The target is a bacterial HEPN domain-containing protein: MLAQYRINQAYEALQEAELLFNNMMNPRSVINRLYYAMFYSVLALLVYEQYGSSKHKGVISYFNKRFIKEGIFPEKTAKVINKAFEMRIRGDYEEYSELTREEVQPFIEGAKDFVHTIEEHLKKFQLV

The starting binder is a 64-residue minibinder: MTVKEFFRRLFKGMTGDEIVDVTRDKLGMTNKDIRESLENPDYREAVKENDGWESFEERMDSLD

Structure prediction before any mutation:
């Protein structure tokens, strides 16, 4: 139930990101929704772990250690969420690199692949 | 669903200052991004449909 709810949040955020992108909305809003899509899917994954924080850095660090370094998911999976996290944080500090549509566009498919990879893992082990 | 419907749902029941805060939190927009987004009619009209335009502008000004 909770894990499925988090997967549903992830897909909703993906749909929102595509809607924002297709309507020429600010690229920062697109990458933010894509990041949250991936983050929500990681939260679904962590429902079954002995890990109790939802702080962004902690969640991503735990995911990298538990699921990437242990070989459950390939390293390319980690790259997309880590880069999206960096792009989201960097924008908070001003000066800013202005994010462009060209920089964000590849993350649309990357985030879809990420969420799908996690959902398939959860389905494989009958956790969703 | 249209982008105008997306913003309407996101802002439903909010005051203008709450709209600024949710736009910053959920969409990661800076103050500059929000001011530029007001040029988009879907965003602008969704903001204006709430009875809080004065508090929206006051919140934006306070964030400079």
């Amino acid at each position: 139930m909770l894990a499925q709810y988090r997967i549903n949040q992830a897909y909703e955020a993906l749909q929102e990101a595509e809607l924002l992108f297709n309507n020429m909305m600010n690229p920062r809003s697109v990458i933010n929704r894509l990041y949250y899509a991936m983050f929500y899917s990681v939260l679904a994954l962590l429902v079954y772990e002995q890990y109790g924080s939802s702080k962004h850095k902690g969640v991503i660090s735990y995911f990298n250690k538990r699921f990437i370094k242990e070989g459950i998911f390939p390293e390319k999976t980690a790259k997309v969420i880590n880069k999206a996290f960096e792009m989201r944080i960097r924008g908070d500090y001003e000066e800013y690199s202005e994010l462009t549509r060209e920089e964000v566009q590849p993350f649309i498919e990357g985030a879809k692949d990420f969420v799908h990879t996690i959902e398939e893992h959860l389905k494989k082990f009958q956790l969703v | 669903m249209t982008v105008k419907e997306f913003f309407r749902r996101l802002f439903k029941g909010m005051t203008g200052d709450e709209i600024v805060d949710v736009t910053r939190d959920k969409l990661g927009m800076t103050n500059k991004d929000i001011r530029e987004s007001l040029e988009n009619p879907d965003y602008r009209e969704a903001v204006k449909e709430n009875d809080g335009w004065e508090s929206f502008e006051e919140r934006m000004d306070s964030l400079d």

The site on the target combines a helical patch of Glu16, Leu19, Leu20 and Asn23, a loop bearing Met25 and Asn26, and a polar stretch of Arg28, Ser29, Asn32 and Arg33, with Gly91 and Glu98 nearby. All structures and binding outcomes here are computational estimates, and none has been measured. Every substitution is in the binder, and each variant is compared with its parent, the best design so far.

Do threonine in place of Val3, arginine in place of Lys26, glutamate in place of Asp33 and alanine in place of Ser37 weaken or strengthen predicted binding?

Result: They weaken it. In the parent, Val3 rests on the target's Leu19, Asn23 and Met25, Lys26 hydrogen-bonds to its Arg33, and Asp33 engages its Asn26 and Arg28. The variant has no reliable placement, so no single substitution can be blamed.

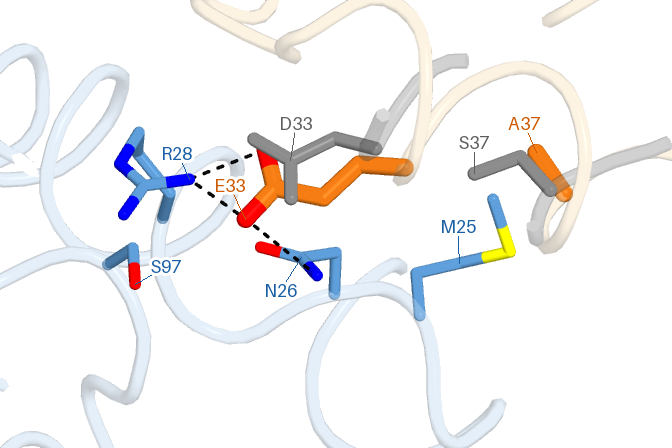
Glutamate in place of Asp33 and alanine in place of Ser37 near the target's Met25, Asn26 and Arg28, with old side chains gray, new ones orange and target residues blue. Dashes in these pictures mark polar contacts in a single prediction; the discussion ignores those that don't recur across predictions.

Is the binder predicted to bind better with glutamine in place of Met29?

Result: No, far worse. This loop methionine only grazes the target's Asn26, Arg28 and Ser29, yet the variant cannot be docked with confidence. Such light contacts do not explain the loss.

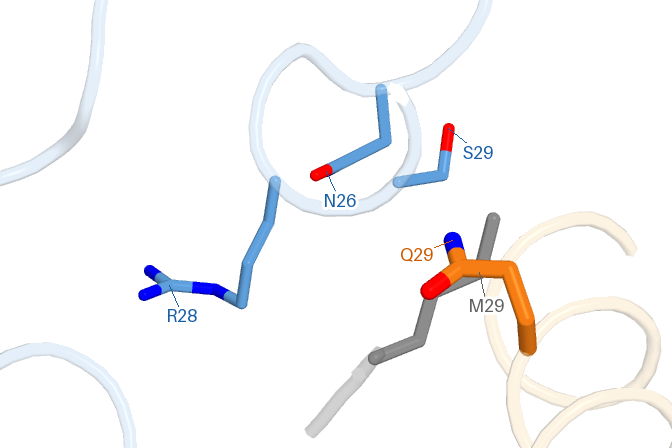
Glutamine in place of Met29, overlaid on the parent's pose, near the target's Asn26, Arg28 and Ser29.

True or false: with tyrosine in place of Phe6, modelled binding is less tight than the parent's.

Result: False; it is tighter, and this variant becomes the parent. The ring, in the first helix, keeps the target's Glu16 and Leu19 while ceding Leu20 to the binder's Phe7. The binder's Lys26 gains a salt bridge to target Glu16 and a backbone hydrogen bond to target Asn32. A hydroxyl-bearing ring may suit this partly polar patch.

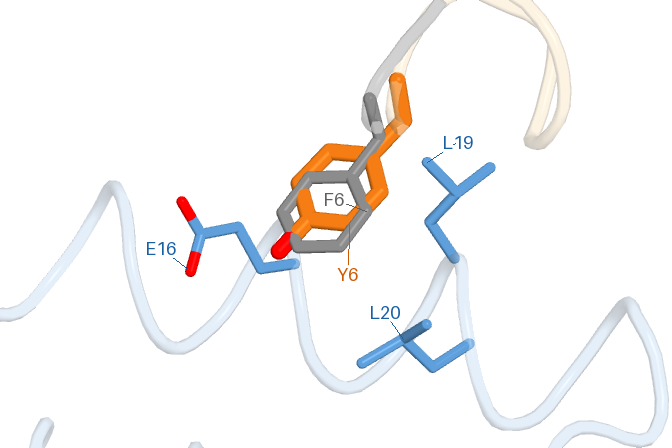
Tyrosine in place of Phe6 beside the target's Glu16, Leu19 and Leu20.

Would aspartate in place of Tyr6 and glutamine in place of Lys26 make predicted binding worse or better?

Result: Much worse, with no dependable pose. Both original residues touch the target's Glu16. Trading a ring for an acid there, while removing the lysine's positive charge, plausibly costs both packing and attraction.

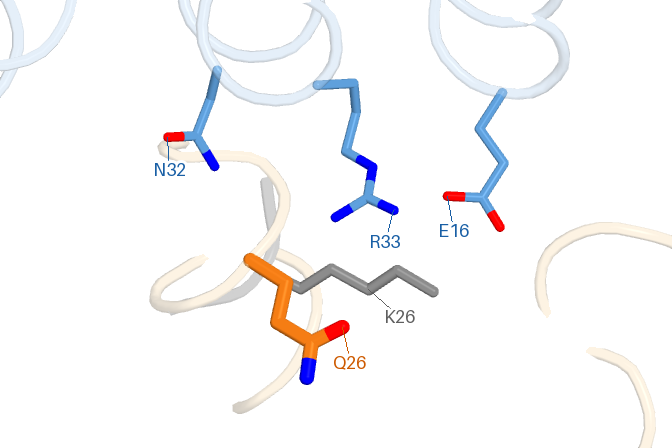
Glutamine in place of Lys26 near the target's Glu16, Asn32 and Arg33.

Do leucine in place of Val3, glutamate in place of Met29, arginine in place of Glu36 and phenylalanine in place of Tyr43 weaken or strengthen modelled binding?

Result: They strengthen it, and all four are carried forward. The longer Leu3 reaches the target's Met25, which valine misses in the parent. Glu29 hydrogen-bonds to target Asn26 and Ser29, where methionine only packed against Ser29. Arg36, in the third helix, bridges to target Glu98, whereas Glu36 had no stable partner. Phe43 makes no lasting contact. Elsewhere, the binder's Leu27 and Gly28 gain backbone hydrogen bonds, and its Phe7 leaves target Leu20. The credit cannot be divided from this variant alone.

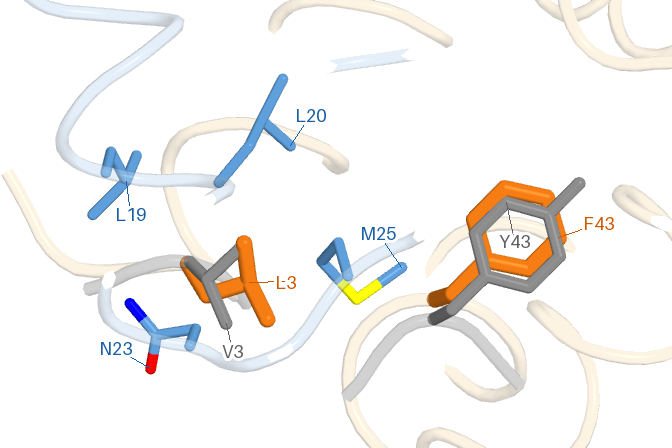
Leucine in place of Val3 and phenylalanine in place of Tyr43, with the target's Leu19, Leu20, Asn23 and Met25.

Is binding expected to be better with histidine in place of Tyr6 and histidine in place of Lys32?

Result: No, worse. His6 keeps its packing on the target's Glu16 and Leu19 and adds a hydrogen bond to Glu16. But His32, shorter than lysine and mostly uncharged, loses the salt bridge to target Glu98. That loss may outweigh the new bond.

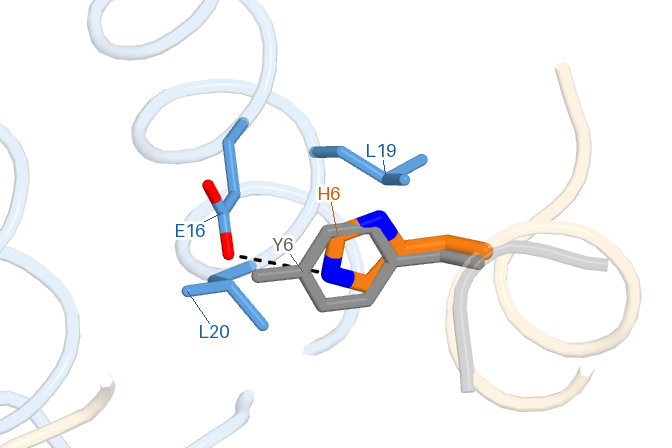
Histidine in place of Tyr6 beside the target's Glu16, Leu19 and Leu20.

True or false: with threonine in place of Leu3 and alanine in place of Ser37, the variant is predicted to bind less tightly than its parent.

Result: True, and by a wide margin. The short Thr3 no longer reaches the target's Met25. Ala37 lacks the hydroxyl with which serine hydrogen-bonds to target Asn26, and the binder's Asp33 stops packing there too. Both substitutions loosen contact with the same target loop.

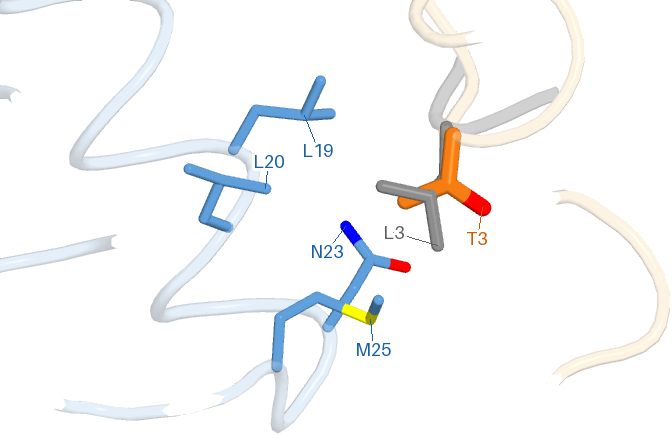
Threonine in place of Leu3 beside the target's Leu19, Asn23 and Met25.

Would glutamate in place of Asp33 and tryptophan in place of Arg36 make computed binding worse or better?

Result: Worse. Glu33 preserves the contacts with the target's Asn26 and Arg28. Trp36 lies against target Met25 and Asn26 but gives up the salt bridge to Glu98, and the binder's Gly28 loses its backbone bond to target Arg28. Added packing seems a poor exchange for these polar links.

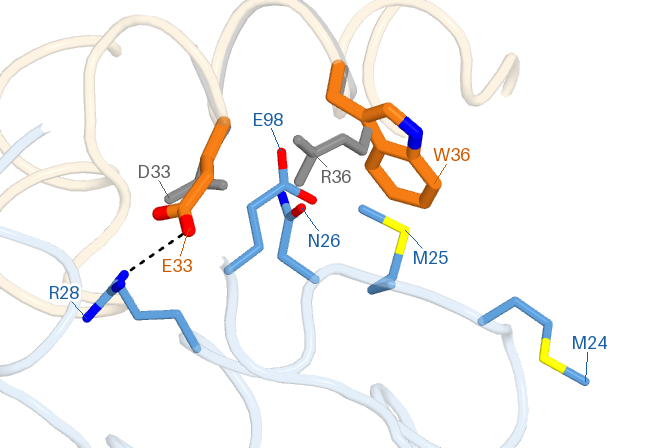
Glutamate in place of Asp33 and tryptophan in place of Arg36, with the target's Met25, Asn26, Arg28 and Glu98.

Does methionine in place of Arg36 weaken or strengthen predicted binding?

Result: It weakens it. Methionine is long but neutral, so it cannot pair with the target's Glu98 and merely brushes its Asn26. As a lone substitution, it suggests that arginine's charge matters here.

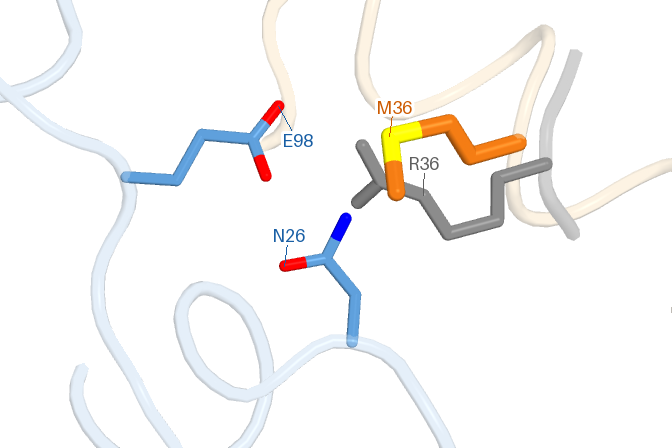
Methionine in place of Arg36 near the target's Asn26 and Glu98.

Is modelled binding better with phenylalanine in place of Tyr6 and glutamate in place of Arg36?

Result: No, far worse, and the pose becomes uncertain. Position 6 loses its hydroxyl beside the target's Glu16, and an acid replaces a partner of target Glu98. Repulsion may contribute, although the starting design docked with both of these residues.

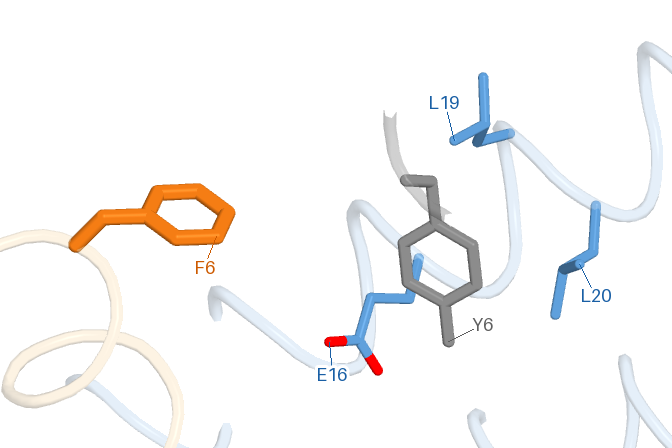
Phenylalanine in place of Tyr6, overlaid on the parent's pose, beside the target's Glu16, Leu19 and Leu20.

True or false: predicted binding is less tight with tyrosine in place of Thr30, serine in place of Asp33, asparagine in place of Ser37 and phenylalanine in place of Asn40.

Result: True. The new rings add contact, with Tyr30 extending from the target's Arg28 to its Gly91 and Glu94, and Phe40 covering its Met24 as well as Met25. However, Ser33 forfeits the salt bridge to target Arg28, and Asn37 drops the hydrogen bond to target Asn26. These polar losses probably dominate.

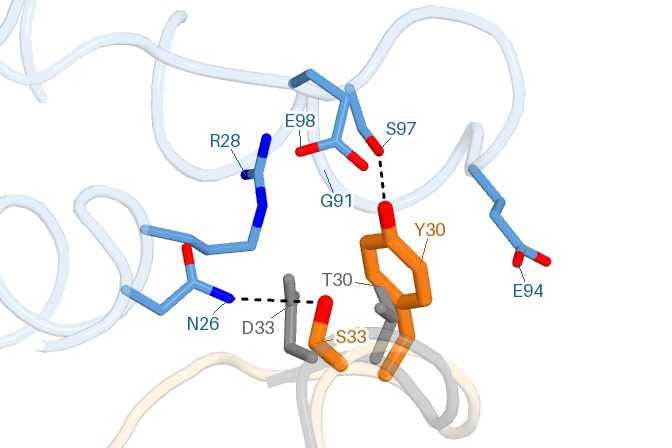
Tyrosine in place of Thr30 and serine in place of Asp33, with the target's Asn26, Arg28, Gly91 and Glu94.

Would isoleucine in place of Ser37 make expected binding worse or better?

Result: Far worse. Isoleucine leans on the target's Met25 but cannot hydrogen-bond to its Asn26, and the binder's Asp33 also loses its packing on that asparagine. New contacts from the binder's Asp25 and Leu27 do not compensate. This spot appears to need serine's small size and hydroxyl.

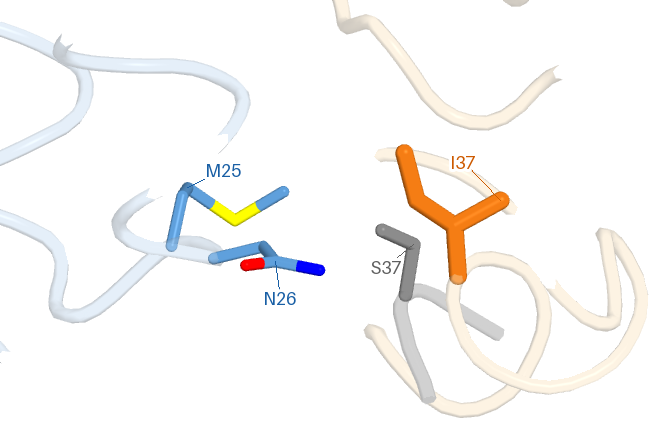
Isoleucine in place of Ser37 beside the target's Met25 and Asn26.

Do valine in place of Leu3, phenylalanine in place of Tyr6, serine in place of Thr15 and glutamate in place of Arg36 weaken or strengthen computed binding?

Result: They weaken it greatly, leaving no trustworthy pose. Thr15 has no regular contact to lose. The variant repeats the unfavorable pairing of Phe6 and Glu36 and shortens the side chain that reaches the target's Met25, so the serine need not be at fault.

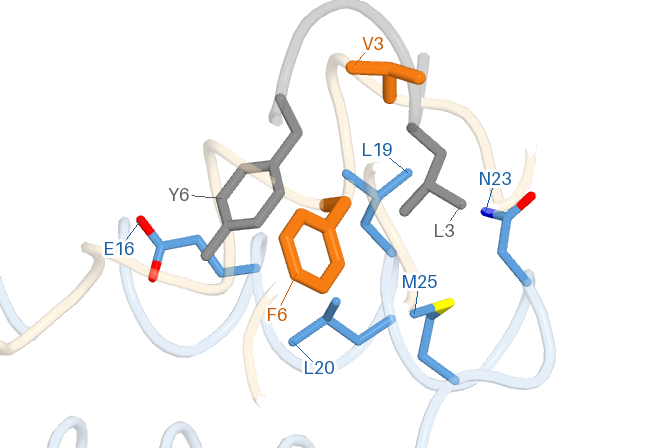
Valine in place of Leu3 and phenylalanine in place of Tyr6, overlaid on the parent's pose, with the target's Glu16, Leu19, Asn23 and Met25.

Is the binder predicted to bind better with valine in place of Thr30?

Result: No, much worse, and no placement is convincing. This loop threonine sits against the target's Arg28, and valine has nearly the same shape without the hydroxyl. That group might steady the loop, but the variant with Tyr30 still docked, and the contacts leave the cause open.

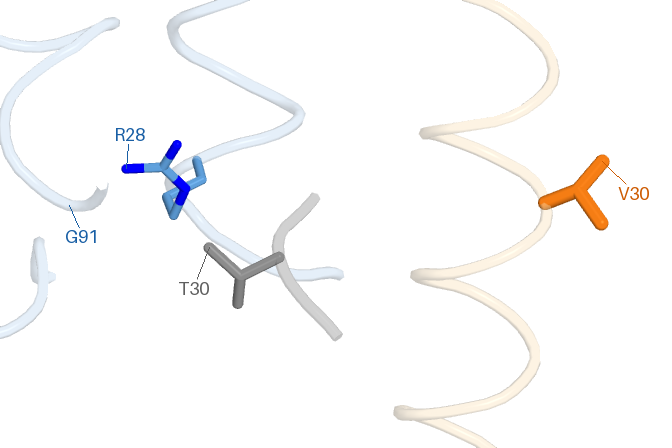
Valine in place of Thr30, overlaid on the parent's pose, near the target's Arg28 and Gly91.

True or false: modelled binding is less tight with leucine in place of Phe7, alanine in place of Lys26, leucine in place of Gly28 and aspartate in place of Ser37.

Result: True, far less tight, with no reliable pose. In the parent, these residues respectively pack on the target's Met25, bridge to its Glu16, bond through the backbone to its Arg28 and hydrogen-bond to its Asn26. Disturbing any of them could be responsible.

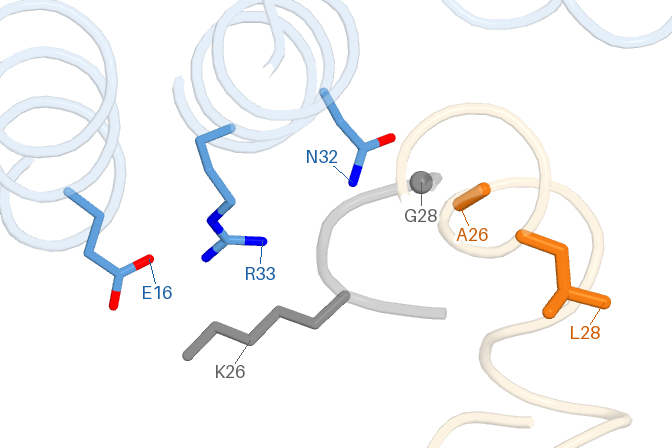
Alanine in place of Lys26 and leucine in place of Gly28, overlaid on the parent's pose, with the target's Glu16, Asn32 and Arg33.

Would glutamine in place of Leu10 and serine in place of Thr15 make predicted binding worse or better?

Result: Better, and both are kept. Neither original residue touches the target consistently. Gln10, in the first helix, just reaches the target's Glu16, while Ser15 still has no steady contact, and the binder's Leu27 loses its backbone bond to target Ser29. A polar neighbor may suit Glu16, but the contacts do not really account for the gain.

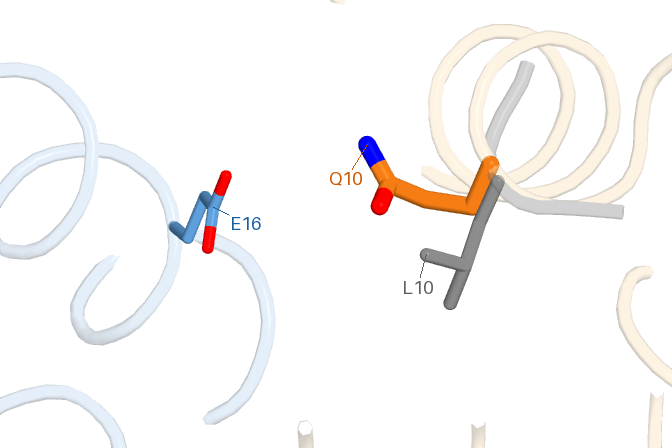
Glutamine in place of Leu10 near the target's Glu16.

This variant is the best overall, with a confidently modelled interface and far better predicted binding than the start. It carries Leu3, Tyr6, Gln10, Ser15, Glu29, Arg36 and Phe43: MTLKEYFRRQFKGMSGDEIVDVTRDKLGETNKDIRRSLENPDFREAVKENDGWESFEERMDSLD

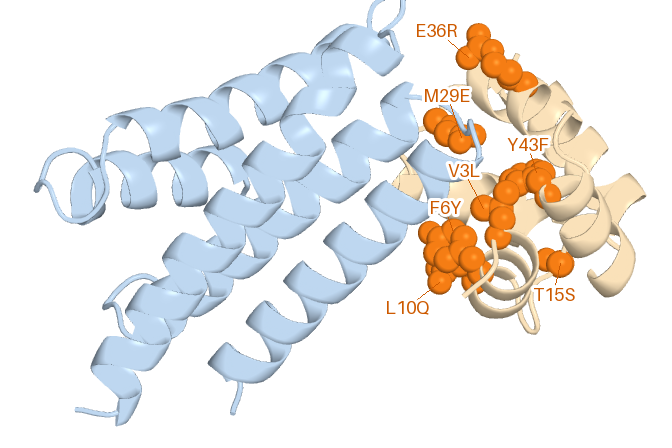
The whole final complex, with the target pale blue, the binder pale orange and side chains that differ from the start as orange spheres.

So what does this target want? The predictions favor nonpolar packing from the binder's first helix, with Leu3 and Phe7 reaching the target's Met25 and Tyr6 lying on its Glu16 and Leu19. They favor complementary charges: binder Lys26 against target Glu16, Lys32 and Arg36 against target Glu98, and Asp33 against target Arg28. Around the target's Asn26 they favor hydrogen-bonding partners, notably Glu29 and the small Ser37, with Gly28 and Thr30 retained in the binder's loop. Support is most direct for Tyr6, Thr30, Arg36 and Ser37, each tested by a single substitution.

The predictions argue against glutamine at binder position 29, valine at 30, a neutral or acidic residue at 36, and in general any trade of a salt bridge or hydrogen bond for hydrophobic bulk.